A tyrosine sits on a loop at one end of this binding site, beyond a stretch of helical surface rich in phenylalanine and isoleucine. The target was a glutathione binding-like protein from Vibrio, possibly a single domain of it, and the binder was an 82-residue miniprotein that met it with two helices.

Target sequence: ASELVRTALEQAKVEMWHRVVEFQGLYAGFQAFRNISGIYKDRENCIVEWGYESRNRVGAFLPILDERLSESEYLATDAFTIVDITAYIFIEFAENALELTVLKDYSNIARWFKSVEQRPSFHRGA

Starting binder sequence: MKKEINKRWLEEFEEIKDTFEDMLEDALKYLKKELKKAKESNDDDDEDEIRALEKKIEKVEKFLKKFRKIMKYLIEDLEEEQ

Predicted starting complex, target first:
Amino acid sequence: ASELVRTALEQAKVEMWHRVVEFQGLYAGFQAFRNISGIYKDRENCIVEWGYESRNRVGAFLPILDERLSESEYLATDAFTIVDITAYIFIEFAENALELTVLKDYSNIARWFKSVEQRPSFHRGA
Amino acid sequence: MKKEINKRWLEEFEEIKDTFEDMLEDALKYLKKELKKAKESNDDDDEDEIRALEKKIEKVEKFLKKFRKIMKYLIEDLEEEQ
């Protein structure tokens, strides 16, 4: 295959997985958090049942993410990309704000999460 | 060429990061408001609530500070690899 075809496929993977993590992970997680915690109840109608349904949708996304990481070293491709940074935010949020036991329950996510934390740049910020 | 692609992706990421950061700041504002209300009541039962709220605020503040540092350095890591 040509170099142009390979590069286009890699770009498509980054764009697709970034949207997947953004909407099935972070957006669903934000819906869960804001409706369950009530931080915006002074300005919006908080619907607890939608919060729990959104949390369930986050939970349903996790095995999809784990299966992807069983097939690839990093999320979108075998190289570290911006999608891994967005996904790192998502996992931190799911663990800490949604109280999901992601790193305990999903070994490929846990392996990948540790690999992001072991990058030299991460220690500069910690 | 890679820098141009990453520029658009970085812009999209920055919007996501800002949204997440804003929600954490809003959570902190909410907790501080609840702490103020608990302190104004001066009920004995409120002393346990006050301490619990103070701990939550401290955790969110530490997380937000760590988050900002880590995001800065992971973006720099990605840019250096480009």

All structures and changes in binding were predicted computationally, and nothing was measured at the bench. Each design was made from, and compared with, the best one so far, called the parent.

## Design 1: positions 13, 23 and 78

Together, F13E, M23S and L78V were expected to reduce affinity. On the binder's first helix, Phe13 had covered target Ile82, Ile85, Thr86 and Ile89; glutamate hydrogen-bonded to His18 and Thr86 but lost Ile89. Ser23 gave up target Phe33 and Phe93, and Val78, on the second helix, gave up Ile82. Lost nonpolar contact may have outweighed the new hydrogen bonds, though no single mutation could be blamed.

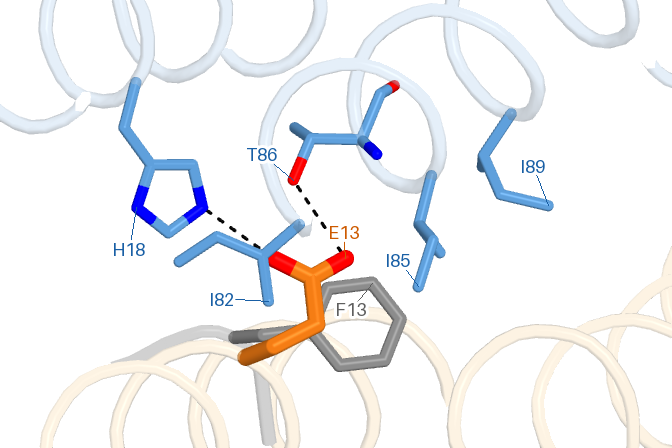
F13E beside target His18, Ile82, Ile85, Thr86 and Ile89, with the old side chain gray, the new one orange and target residues blue. The close-ups each come from a single predicted structure, whose polar contacts are dashed; only those that persist from model to model count as bonds in the text.

## Design 2: position 23

M23W alone lowered the expected affinity. Binder Met23 had touched target Phe30, Phe33 and Phe93, whereas tryptophan kept only Phe30. A flexible side chain probably fitted among these rings more easily than a broad, rigid indole.

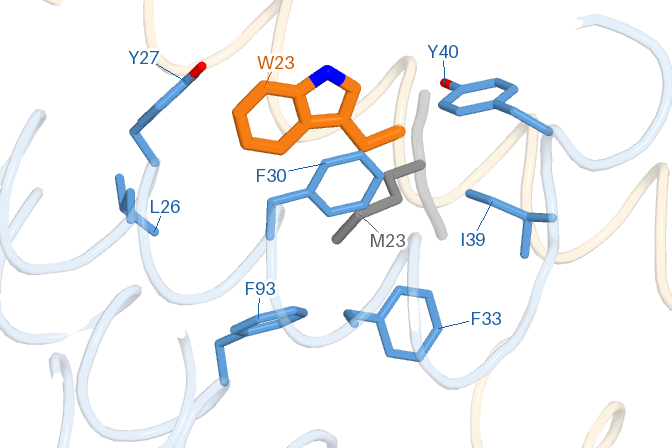
M23W with target Phe30, Phe33, Tyr40 and Phe93.

## Design 3: position 13

F13K was expected to reduce affinity sharply. Lysine only grazed target Ile82, abandoning the rest of the phenylalanine's patch, and nearby binder Glu12 lost its salt bridge to target Arg19. A positive charge with no partner seemed poorly suited to this isoleucine-rich surface.

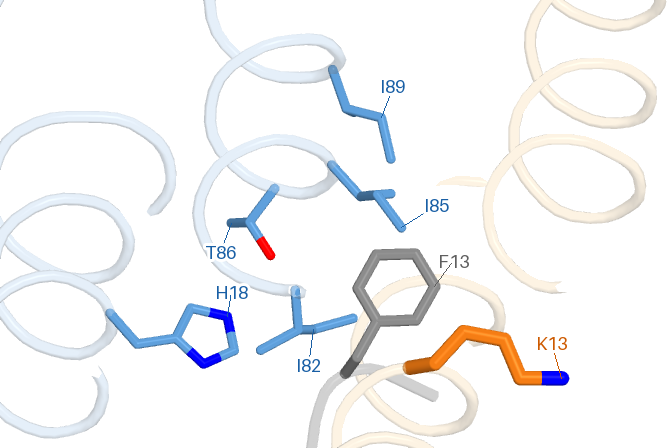
F13K with target Ile82, Ile85, Thr86 and Ile89.

## Design 4: position 20

With F20V, affinity was expected to rise. Valine, in the middle of the first helix, retained target Phe30 and Ile89 but released Phe93. Binder Phe63 on the second helix now reached target Phe93 and Asn96, and binder Asp77 gained target Phe80. Removing the ring may have let the second helix settle more favorably. This design became the parent.

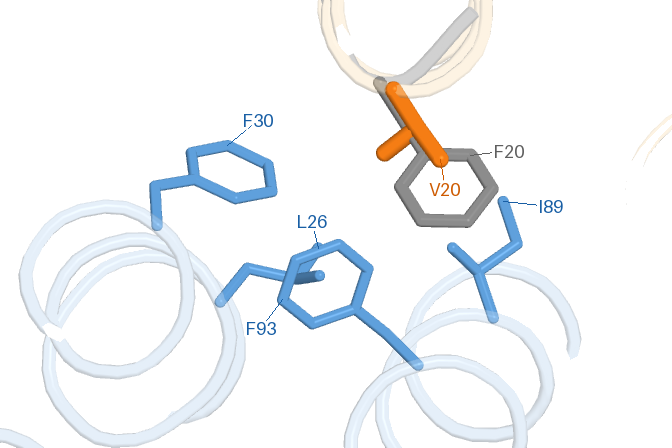
F20V with target Leu26, Phe30, Ile89 and Phe93.

## Design 5: positions 23, 70 and 76

A large drop in affinity was predicted for M23N, I70L and E76S. Asn23 lost the methionine's close contact with the target's phenylalanines, and Ser76 gave up a salt bridge to target Arg124. Leu70 kept target Phe122 and added Tyr88 and Glu92. The losses plausibly outweighed that gain, but the mutations were not separated.

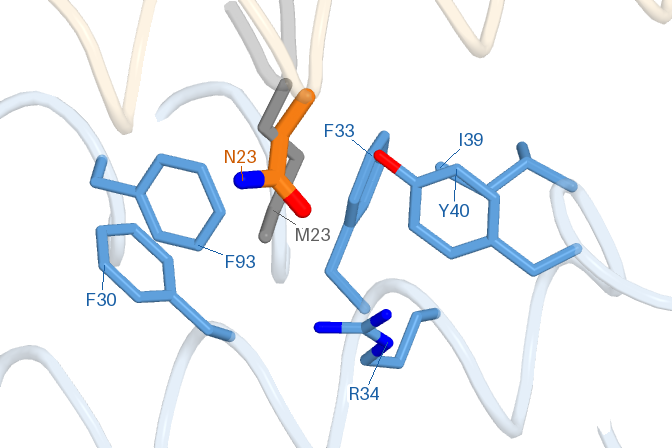
M23N with target Phe30, Phe33, Arg34 and Phe93.

## Design 6: positions 8, 26 and 81

R8Q, D26E and E81D were also expected to reduce affinity greatly. Gln8 lost arginine's salt bridge to target Glu15. Glu26 still lay against the loop tyrosine, target Tyr40, but exchanged its hydrogen bond for a salt bridge to Arg43. Asp81 stayed paired with target Arg119. These modest shifts did not clearly explain so large a decline.

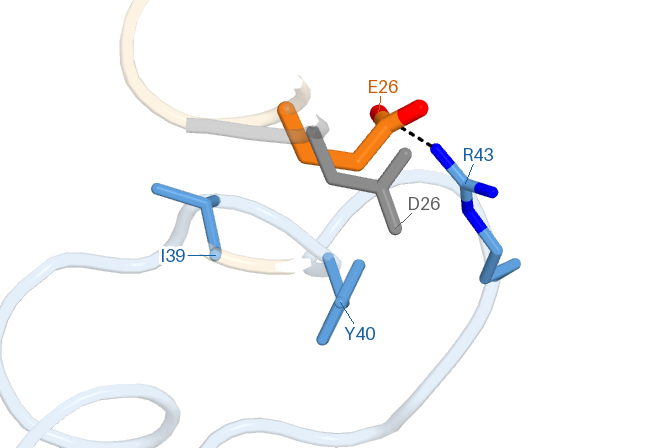
D26E with target Ile39, Tyr40 and Arg43.

## Design 7: position 9

W9I left the expected affinity essentially unchanged. Early in the binder's first helix, tryptophan had rested against target Val14, Glu15 and Ile82; isoleucine kept the latter two and touched His18. A smaller nonpolar side chain apparently sufficed. The parent kept Trp9.

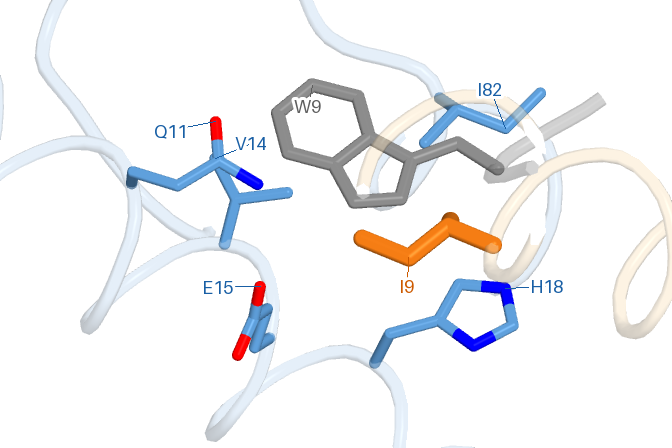
W9I with target Val14, Glu15, His18 and Ile82.

## Design 8: positions 16, 74 and 81

Affinity was expected to fall with I16T, L74V and E81D. Binder Ile16 had lain against target Glu22 and Thr86, while threonine merely brushed Glu22 and Leu26. Val74 kept target Ile85 and Phe122 but lost Tyr88, and this time Asp81 did not hold Arg119. Each side chain was smaller, so lost reach was a plausible shared cause.

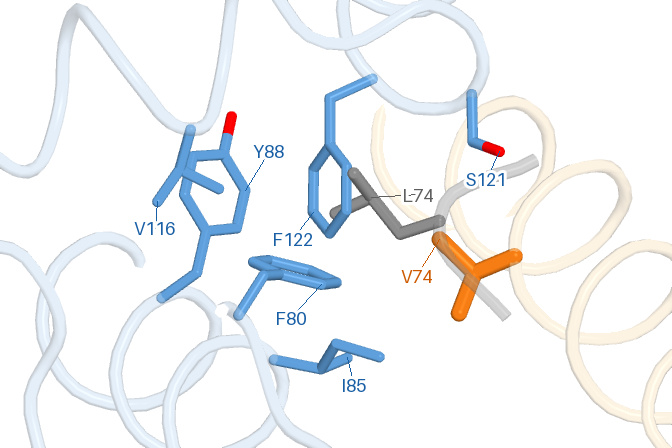
L74V with target Ile85, Tyr88, Val116 and Phe122.

## Design 9: positions 16, 66 and 81

The combination of I16Q, K66R and E81Q reduced the predicted affinity. Gln16 formed hydrogen bonds to target Glu22 and Thr86. Arg66 retained lysine's salt bridge to target Glu92 but not the one to Glu117, and neutral Gln81 moved from target Arg119 to Phe80. Either the added polarity or the lost charge pairs could have mattered.

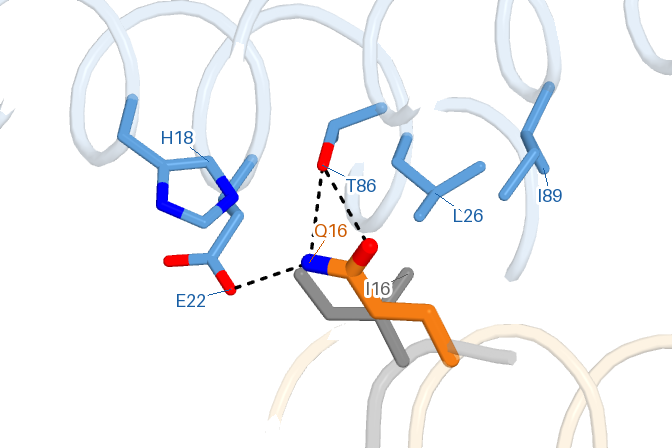
I16Q with target Glu22, Leu26, Thr86 and Ile89.

## Design 10: position 78

On its own, L78A was expected to reduce affinity. Near the end of the binder's second helix, leucine had nestled among target Phe80, Thr81, Ile82 and Ile85. Alanine scarcely reached Ile85 and probably left this nook unfilled, consistent with the shorter valine in Design 1.

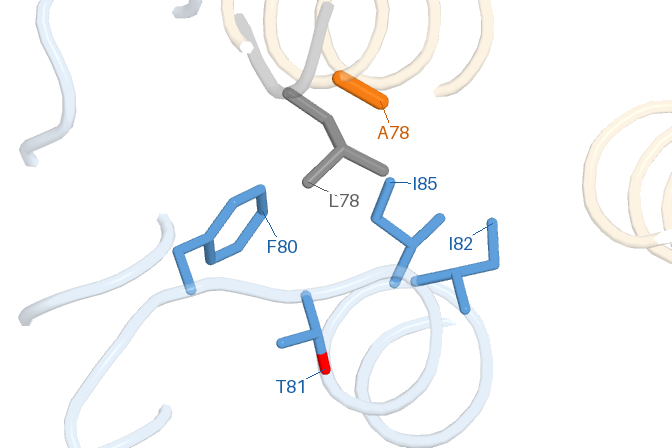
L78A with target Phe80, Thr81, Ile82 and Ile85.

## Design 11: position 16

I16Q by itself brought a steep fall in expected affinity. Glutamine again hydrogen-bonded to target Glu22 and Thr86, where isoleucine had made nonpolar contact. Those bonds may not have repaid the cost of stripping water from an amide. The contacts did not explain why the decline exceeded that of Design 9.

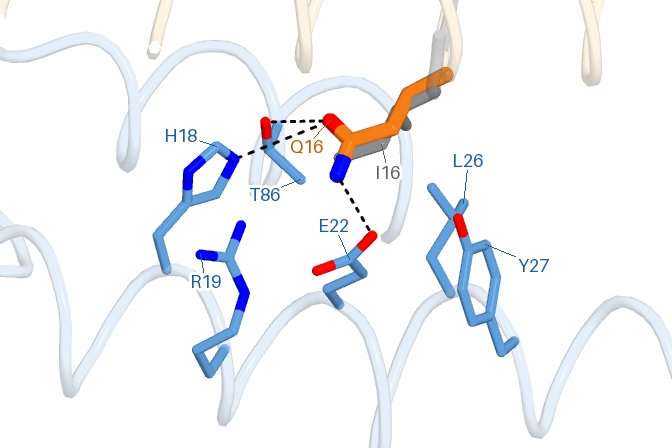
I16Q with target His18, Glu22, Leu26 and Thr86.

## Design 12: positions 9, 16 and 81

W9Q, I16Q and E81Q were jointly expected to reduce affinity. Gln9 hydrogen-bonded to target Glu15 and kept Ile82 but lost Val14. Gln16 repeated its hydrogen bonds, and Gln81 no longer formed a salt bridge with target Arg119. Position 16 was a likely contributor, although the decline was milder than with I16Q alone.

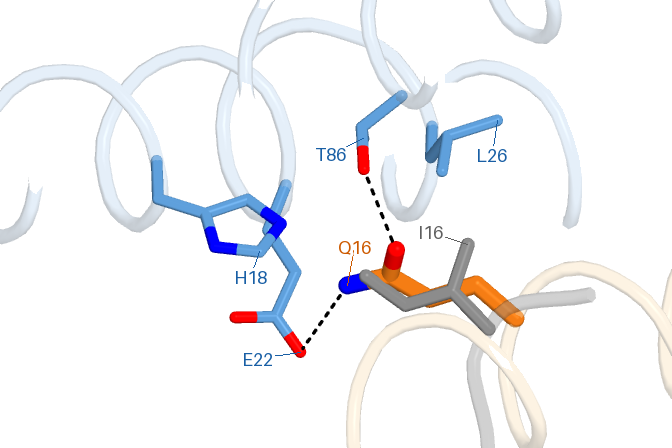
I16Q with target His18, Glu22, Leu26 and Thr86.

## Design 13: positions 19, 26 and 63

No clear change in affinity was expected from T19E, D26M and F63Y. Glu19 stayed against target Phe30 and added a salt bridge to Arg34. Met26 lost the hydrogen bond to target Tyr40 but touched both it and Ile39, while binder Ala27 and Tyr30 slipped off Ile39. Tyr63 preserved phenylalanine's contacts with target Glu92, Phe93 and Asn96. Gains and losses may have balanced, and the parent was retained.

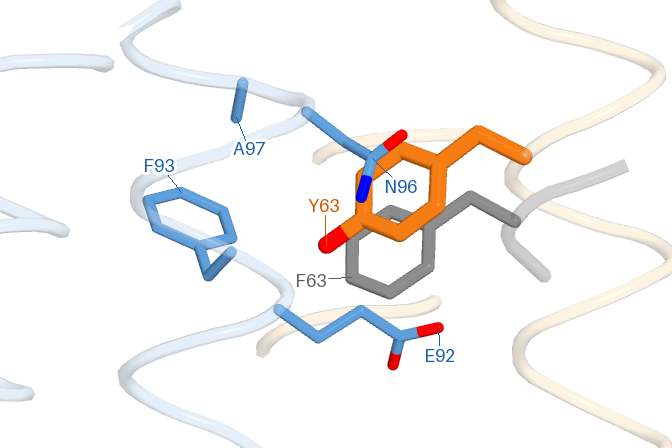
F63Y with target Glu92, Phe93, Asn96 and Ala97.

## Design 14: positions 13, 23 and 81

Expected affinity held roughly steady with F13T, M23E and E81G. Thr13 made only glancing contact with target Ile82 and Ile85, and Gly81 lost the salt bridge to Arg119. Glu23 left target Phe33 and Phe93 but kept Phe30 and paired with Arg34, which may have compensated. Evidently neither Phe13, Met23 nor Glu81 was indispensable, though the parent kept all three.

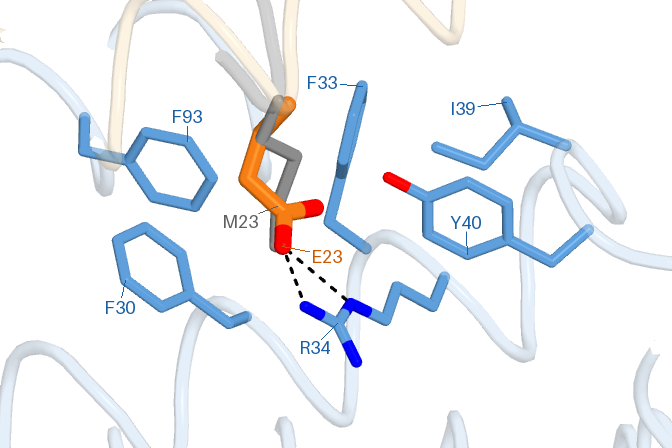
M23E with target Phe30, Phe33, Arg34 and Phe93.

## Design 15: positions 26, 66 and 77

D26R, K66Y and D77E were expected to reduce affinity severely, and the binder could not be placed reliably on the target. In the parent, Asp26 had hydrogen-bonded to target Tyr40, Lys66 had paired with Glu92 and Glu117, and Asp77 had engaged Arg119 and Ser121. Altering these polar contacts at once may have unsettled the interface, but the new contacts could not be read.

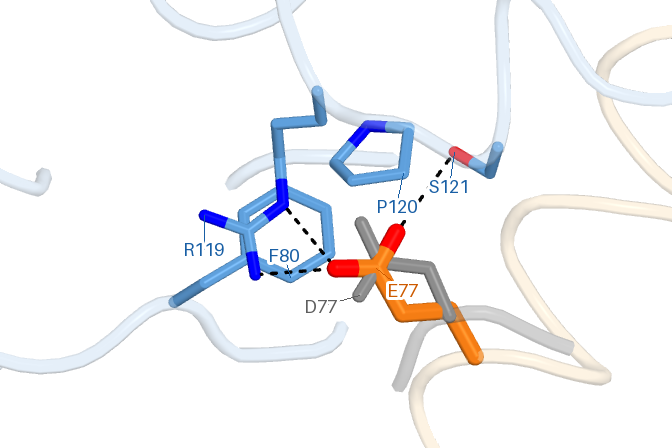
D77E with target Phe80, Arg119, Pro120 and Ser121.

## Design 16: positions 13, 30 and 79

F13I, Y30F and E79K together were expected to enhance affinity. Ile13 kept nonpolar contact with target Ile82 and Ile85 while releasing Ile89. The binder's new Phe30 stayed against target Ile39 and added Lys41 on the same loop. Position 79 made no lasting target contact before or after. A better fit at 13 or 30 was plausible, but no mutation could be credited alone. All three were carried forward.

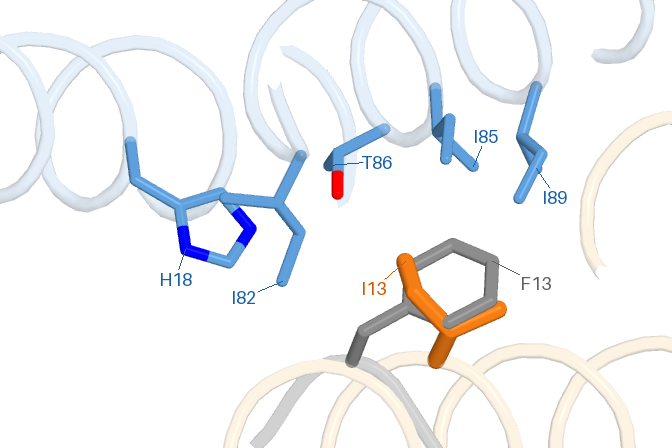
F13I with target Ile82, Ile85, Thr86 and Ile89.

## The resulting binder

Design 16 was the best overall, carrying F13I, F20V, Y30F and E79K. Its interface was modelled with confidence, and its expected affinity was far above that of the starting binder.

Final binder sequence: MKKEINKRWLEEIEEIKDTVEDMLEDALKFLKKELKKAKESNDDDDEDEIRALEKKIEKVEKFLKKFRKIMKYLIEDLKEEQ

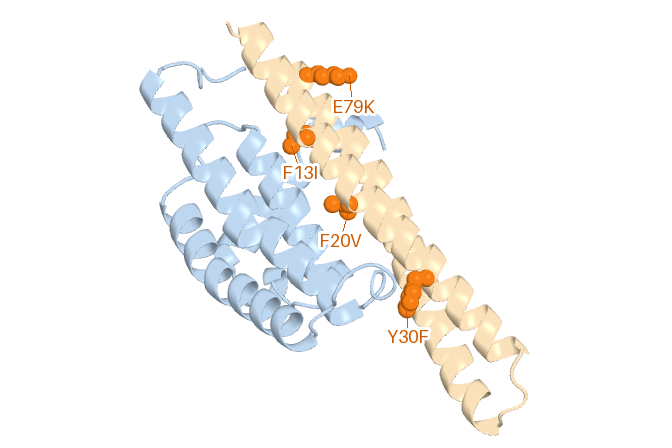
The final complex, with the target pale blue, the binder pale orange and side chains that differ from the start shown as orange spheres.

## What the predictions favored

The predictions favored a nonpolar core with carefully sized side chains. Against target Ile82, Ile85, Thr86 and Ile89, that meant isoleucine at binder position 16, leucine at 78 and isoleucine or phenylalanine at 13, although threonine at 13 was tolerated in combination. Binder Leu74 covered the same patch and target Phe122. Among the target's Phe30, Phe33 and Phe93, valine was preferred to phenylalanine at binder position 20, with an aromatic ring at 63 reaching Phe93. Flexible methionine suited position 23, as did glutamate in a combination where it paired with target Arg34. Position 9 accepted tryptophan or isoleucine.

Around that core, the best design paired binder Arg8 with target Glu15, Glu12 with Arg19, Lys66 with Glu92, and Asp77 with Arg119 and Ser121. Binder Asp26 and Phe30 met the target loop at Tyr40 and Ile39. These were not tested singly, and designs lacking Asp26 or Glu81 could still match the parent.

The clearest things to avoid, according to the predictions, were lysine at binder position 13, glutamine at 16, tryptophan at 23 and alanine at 78.